# Minibinder interactions with a Nocardioides winged helix regulator

The target is a winged helix family transcriptional regulator from Nocardioides, and the sequence used may cover only one domain of it.

Target sequence: MLAVQDVRLDPGSRRVWRGETEIRLSRKEFQLLHALMVRPGDIVTRGELMADVWQTSFYTNSKTIDVHLGWLRRKLGDDPRSPTLITTHRGRGLRFEASADTVAS

The site centres on a helical surface formed by target K63, T64, D66, V67, H68, G70, W71 and R74. Target loops border it, contributing W54, Y59 and N61 at one end and P80, R81 and R90 elsewhere along the rim. The starting design is a helical minibinder of 71 residues.

Starting sequence: PSEDPLVFYLSEYAKTDSPRMKEIYEREARFHASLFMIPDLKFMAEIFEFQGDEESLRMAKLLKKLIREAQ

In silico complex, binder last:
């Protein structure tokens, strides 16, 4: 069980909660969230996300990360204009914040 | 359906300067967009607009055109 802020993720059951509410995610949304939550406070590069979550295929493009992040944020209630869970660091990657109070970007 | 082919063709359309390749990528993007409900396509366009870089804005512009054609 991973737990960061009020988000809990169980890799074994592929279940996710925000507070007491279970959040239903697609496989890619879950894998994206999991990849970020194993390294809270660390930037995960777009290249690492493509390698870890997306397999190489004819249609692979890092812009797909943005689409899945958008879906994930909406389901978690994480406002992209003022995020407290997942921050985007242009030119570097994505970070699941260890604390809502440390969000700077 | 996976969003990955749609995202790929929108991105390739946004990156090429070839009018011929733009026509091909737009046709492919139209087919793949047809596999999604309009509200989902609209949300994807909002995601690309939020990114704000030139490629994403071009992707959003084409996607909005495809949405208008489908309505």
């Amino acid at each position: 069980m991973l737990a960061v802020q009020d988000v809990r993720l169980d890799p074994g059951s592929r279940r996710v909660w925000r507070g007491e509410t279970e959040i239903r995610l697609s496989r890619k949304e879950f894998q994206l969230l999991h990849a970020l939550m194993v390294r809270p406070g660390d930037i995960v590069t777009r290249g690492e996300l493509m390698a870890d979550v997306w397999q190489t295929s004819f249609y692979t493009n890092s812009k797909t990360i943005d689409v899945h992040l958008g879906w994930l944020r909406r389901k978690l209630g994480d406002d992209p204009r003022s995020p407290t869970l997942i921050t985007t660091h242009r030119g570097r990657g994505l970070r699941f914040e260890a604390s809502a109070d440390t969000v700077a970007s | 359906p996976s969003e990955d082919p749609l995202v790929f063709y929108l991105s390739e359309y946004a990156k090429t300067d070839s009018p011929r390749m733009k026509e091909i990528y737009e046709r492919e993007a139209r087919f793949h967009a047809s596999l999604f409900m309009i509200p989902d396509l609209k949300f994807m366009a909002e995601i690309f607009e939020f990114q704000g870089d030139e490629e994403s804005l071009r992707m959003a512009k084409l996607l909005k055109k495809l949405i208008r054609e489908a309505q």

Binder helices 1 and 3 make most of the contacts, while helix 4 and the loop before it meet target K63. Every structure and effect described here comes from computational prediction, with no measurement of binding. All mutations are in the binder, and each variant is compared with its parent, the best design up to that point.

## Helix 3 along the target helix

F43Y gives a predicted loss. In the parent, F43 lies against target G70, W71 and R74. Tyrosine keeps these contacts and adds a hydrogen bond to the G70 backbone, so the contacts alone do not explain the result. The bond may not repay the cost of removing water from the hydroxyl.

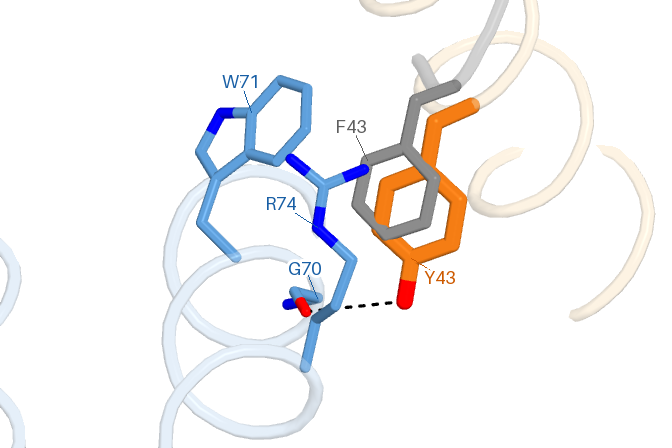
F43Y beside target G70, W71 and R74, with the old side chain in gray, the new one in orange and target residues in blue. These views use one predicted model apiece and draw its polar contacts as dashes; the text goes by what most predictions agree on, which may be fewer bonds.

F43W is also a predicted loss. Tryptophan still touches target W71 and R74 but leaves G70. Glycine has no side chain and so exposes a shallow patch of helix, on which the larger ring may sit less well than phenylalanine.

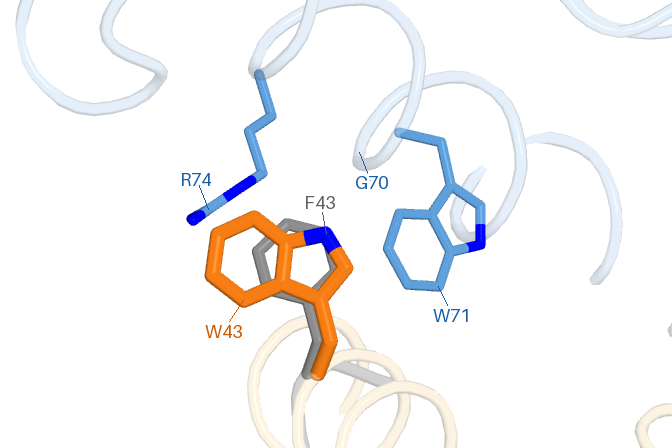
F43W with target G70, W71 and R74.

A predicted loss follows from I47M. Isoleucine spans target D66, V67 and G70, whereas methionine retains only G70. The compact, branched side chain probably covers this surface better than a long, flexible one.

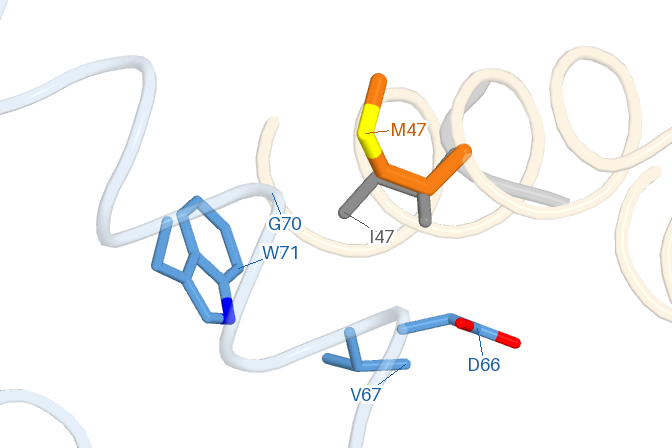
I47M with target D66, V67, G70 and W71.

Q51R produces a predicted loss. Glutamine rests on target D66 and makes a backbone hydrogen bond with target R90. Arginine preserves both and forms a salt bridge with D66, but it also brings positive charge close to target R46 and K63. Elsewhere, binder E55 gains a salt bridge to K63, binder S56 loses its hydrogen bond to K63, and binder F50 leaves target R81. Repulsion and these rearrangements may outweigh the new ion pairs.

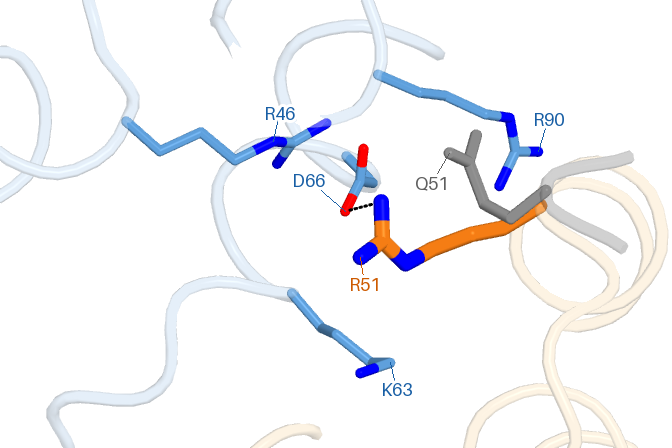
Q51R with target R46, K63, D66 and R90.

## The Y59 loop and the central packing surface

F8H leaves the prediction essentially unchanged. Phenylalanine in helix 1 touches target F58 and Y59, and histidine keeps only Y59. The F58 contact therefore appears dispensable, and a smaller, more polar ring seems adequate here. The starting design remains the parent.

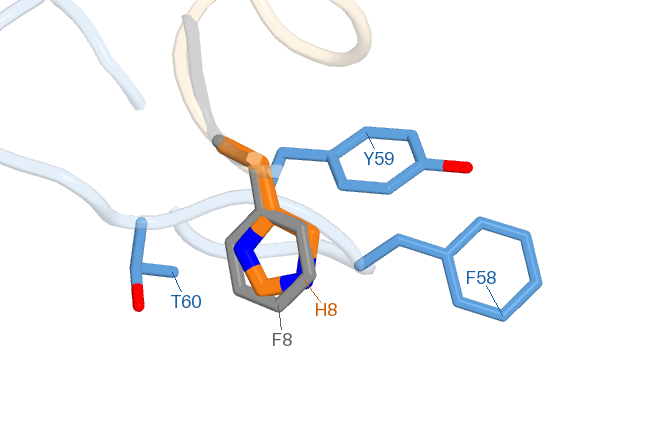
F8H with target F58, Y59 and T60.

F48D causes a large predicted loss. F48 in helix 3 covers target V67, and with aspartate in its place the complex can no longer be modelled reliably. A likely cause is the exchange of a large nonpolar ring for a short, charged group that is costly to bury. The binder's own packing could also suffer.

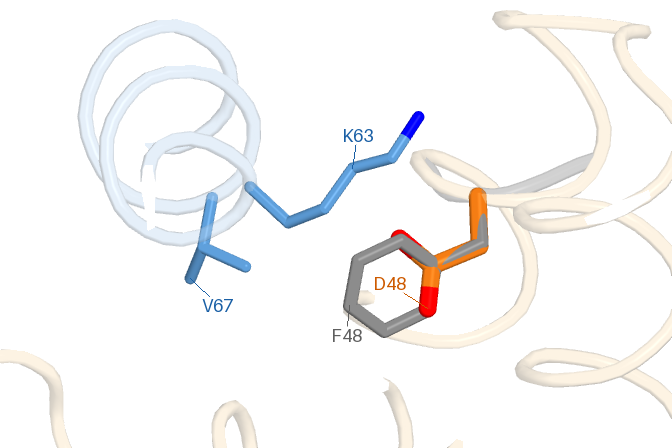
F48D, superimposed on the parent's pose, with target K63 and V67.

For F43L, the result is a predicted loss. Leucine keeps target W71 and R74 but, like tryptophan, misses G70. Helix 1 also changes its contacts: binder P5, F8 and Y9 all leave target Y59, while binder E3 picks up target H68. With tyrosine, tryptophan and leucine all falling short, position 43 seems to need both the shape and the nonpolar character of phenylalanine.

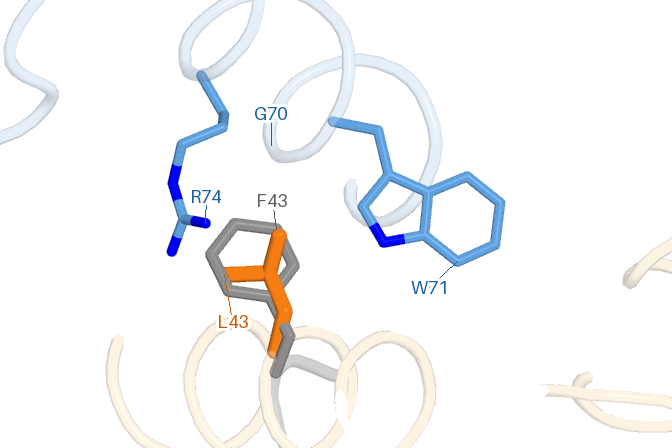
F43L with target G70, W71 and R74.

F48Y is neutral in the prediction and is not carried forward. Tyrosine maintains the packing on target V67, adds contact with target K63 and forms a hydrogen bond to its backbone. Set beside F48D, this suggests that the ring over V67 is what matters, and that a hydroxyl is tolerated without clear benefit.

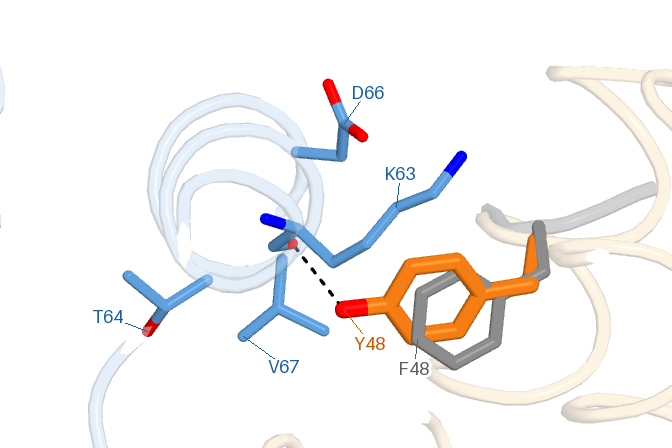
F48Y with target K63, T64, D66 and V67.

## Around target K63 and T64

Q51A makes no appreciable predicted difference, so glutamine stays. Alanine only grazes target D66, and the hydrogen bond to target R90 is no longer seen. These contacts evidently contribute little, which suggests that the Q51R loss arises from what arginine introduces.

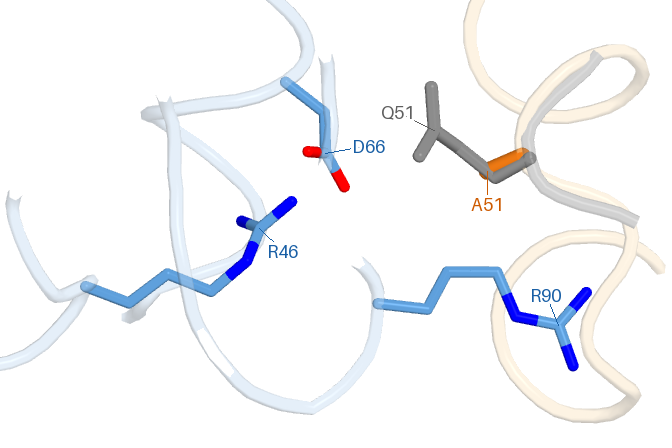
Q51A with target R46, D66 and R90.

E55R yields a predicted loss. Both side chains lie against target K63 from helix 4, but arginine puts a positive charge beside the lysine where glutamate offers a negative one. Binder P5, F8 and Y9 also lose contact with target Y59. As with Q51R, repulsion near K63 is a plausible cause.

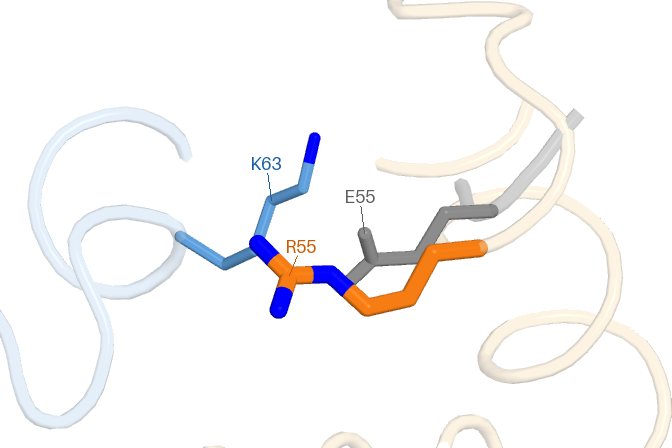
E55R with target K63.

With V7N there is a large predicted loss. Valine in helix 1 packs against target K63 and T64, whereas the asparagine variant has no dependable modelled position on the target. The two side chains are similar in size, so the likely problem is a polar amide in a spot suited to hydrocarbon.

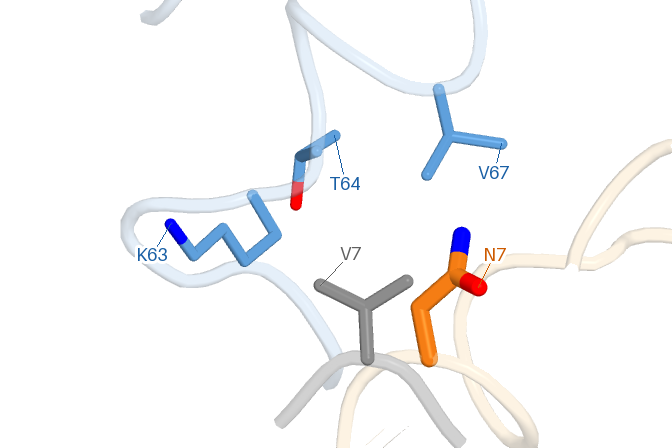
V7N with target K63, T64 and V67.

## Helix 1 and the W71 end of helix 3

E3A brings a predicted gain. Glutamate touches target V67 and makes a hydrogen bond to target W71, while alanine simply packs against W71. Binder M44 also loses its contact with V67. The gain may come from removing a charge beside nonpolar surface, or from alanine's strong helix preference. The E3A variant becomes the parent.

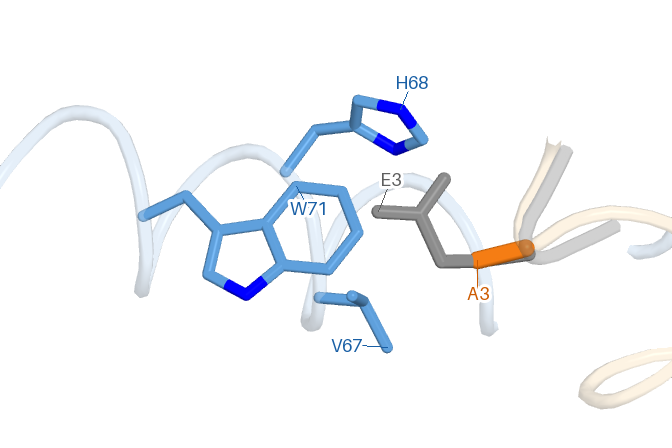
E3A with target V67, H68 and W71.

On this parent, S11D results in a predicted loss. Aspartate retains serine's hydrogen bond to target N61 and adds packing against it, and binder M44 regains target V67. These contacts do not account for the loss. Aspartate may be harder to desolvate than serine, or less favorable within the helix.

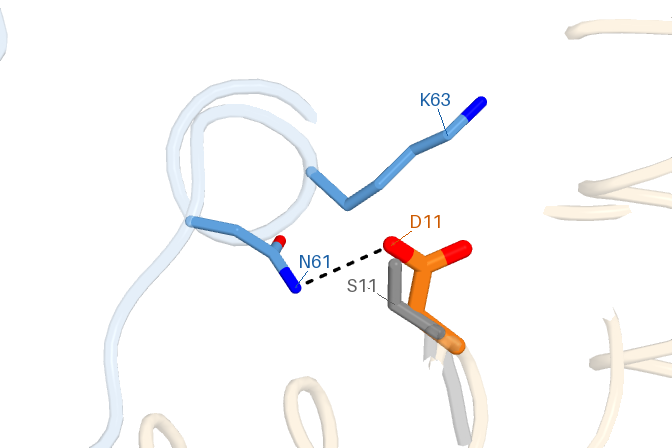
S11D with target N61 and K63.

F43W, now in the E3A background, gives a large predicted loss. Of the target residues covered by phenylalanine, tryptophan keeps only R74 and gives up both G70 and W71, although binder M44 again reaches target V67. The missing W71 contact may explain why the penalty exceeds that in the starting background.

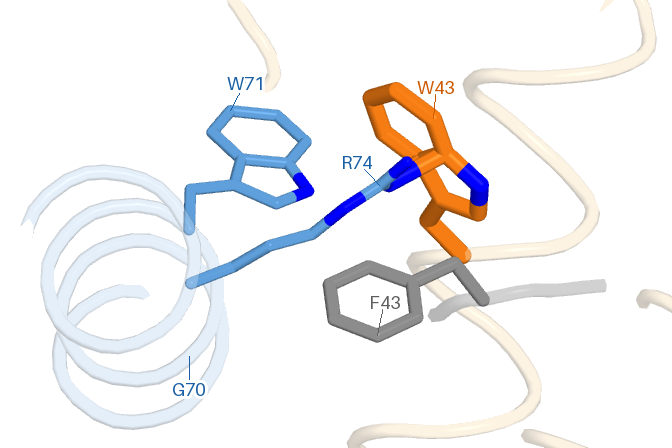
F43W in the E3A background, with target G70, W71 and R74.

L41A delivers a predicted gain. Neither leucine nor alanine at this helix 3 position makes a persistent contact with the target. Binder M44 recovers target V67, but it also does so in the S11D and F43W variants, so that contact is not a sufficient explanation. An indirect effect on the binder's own packing is possible. E3A/L41A becomes the parent.

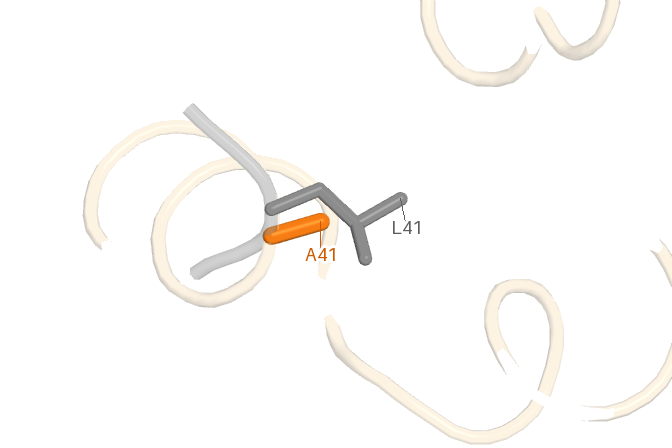
L41A, with no target residue near enough to be drawn.

D4E has no clear predicted effect and is not retained. Aspartate makes hydrogen bonds to target W54 and T64. The longer glutamate keeps the W54 bond, loses the T64 bond and packs on W54 and target Y59, while binder V7 gains contact with target N61. The changes appear to offset one another.

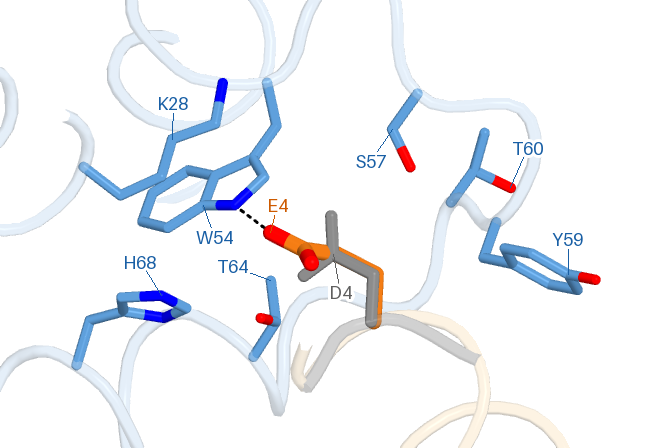
D4E with target K28, W54, S57, Y59, T60, T64 and H68.

## The resulting interface

The best design is E3A/L41A, which shows a large predicted gain over the start and has a confidently modelled interface.

Final sequence: PSADPLVFYLSEYAKTDSPRMKEIYEREARFHASLFMIPDAKFMAEIFEFQGDEESLRMAKLLKKLIREAQ

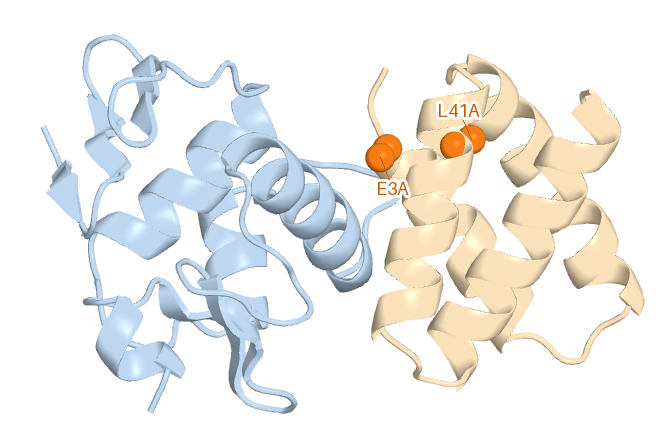
The final complex, with the target in pale blue, the binder in pale orange and the side chains that differ from the start as orange spheres.

The predictions favor close nonpolar packing along the target helix. In the binder, this means valine at 7 against target K63 and T64, phenylalanine at 43 over G70, W71 and R74, isoleucine at 47 across D66, V67 and G70, and phenylalanine or tyrosine at 48 over V67. Binder M44, which is not varied here, adds contact with V67 and W71.

At the edges, the predictions favor alanine at binder positions 3 and 41 and serine over aspartate at 11. Position 4 accepts either acidic residue, 8 accepts histidine and 51 accepts alanine. Target K63 is met by binder D53, E55, S56 and M59, an acidic and neutral surrounding that appears to suit it.

The predictions argue against arginine near target K63, asparagine at binder position 7, aspartate at 48, and reshaping the side chains at 43 or 47. An added hydrogen bond or salt bridge does not by itself bring a predicted gain in any of these variants.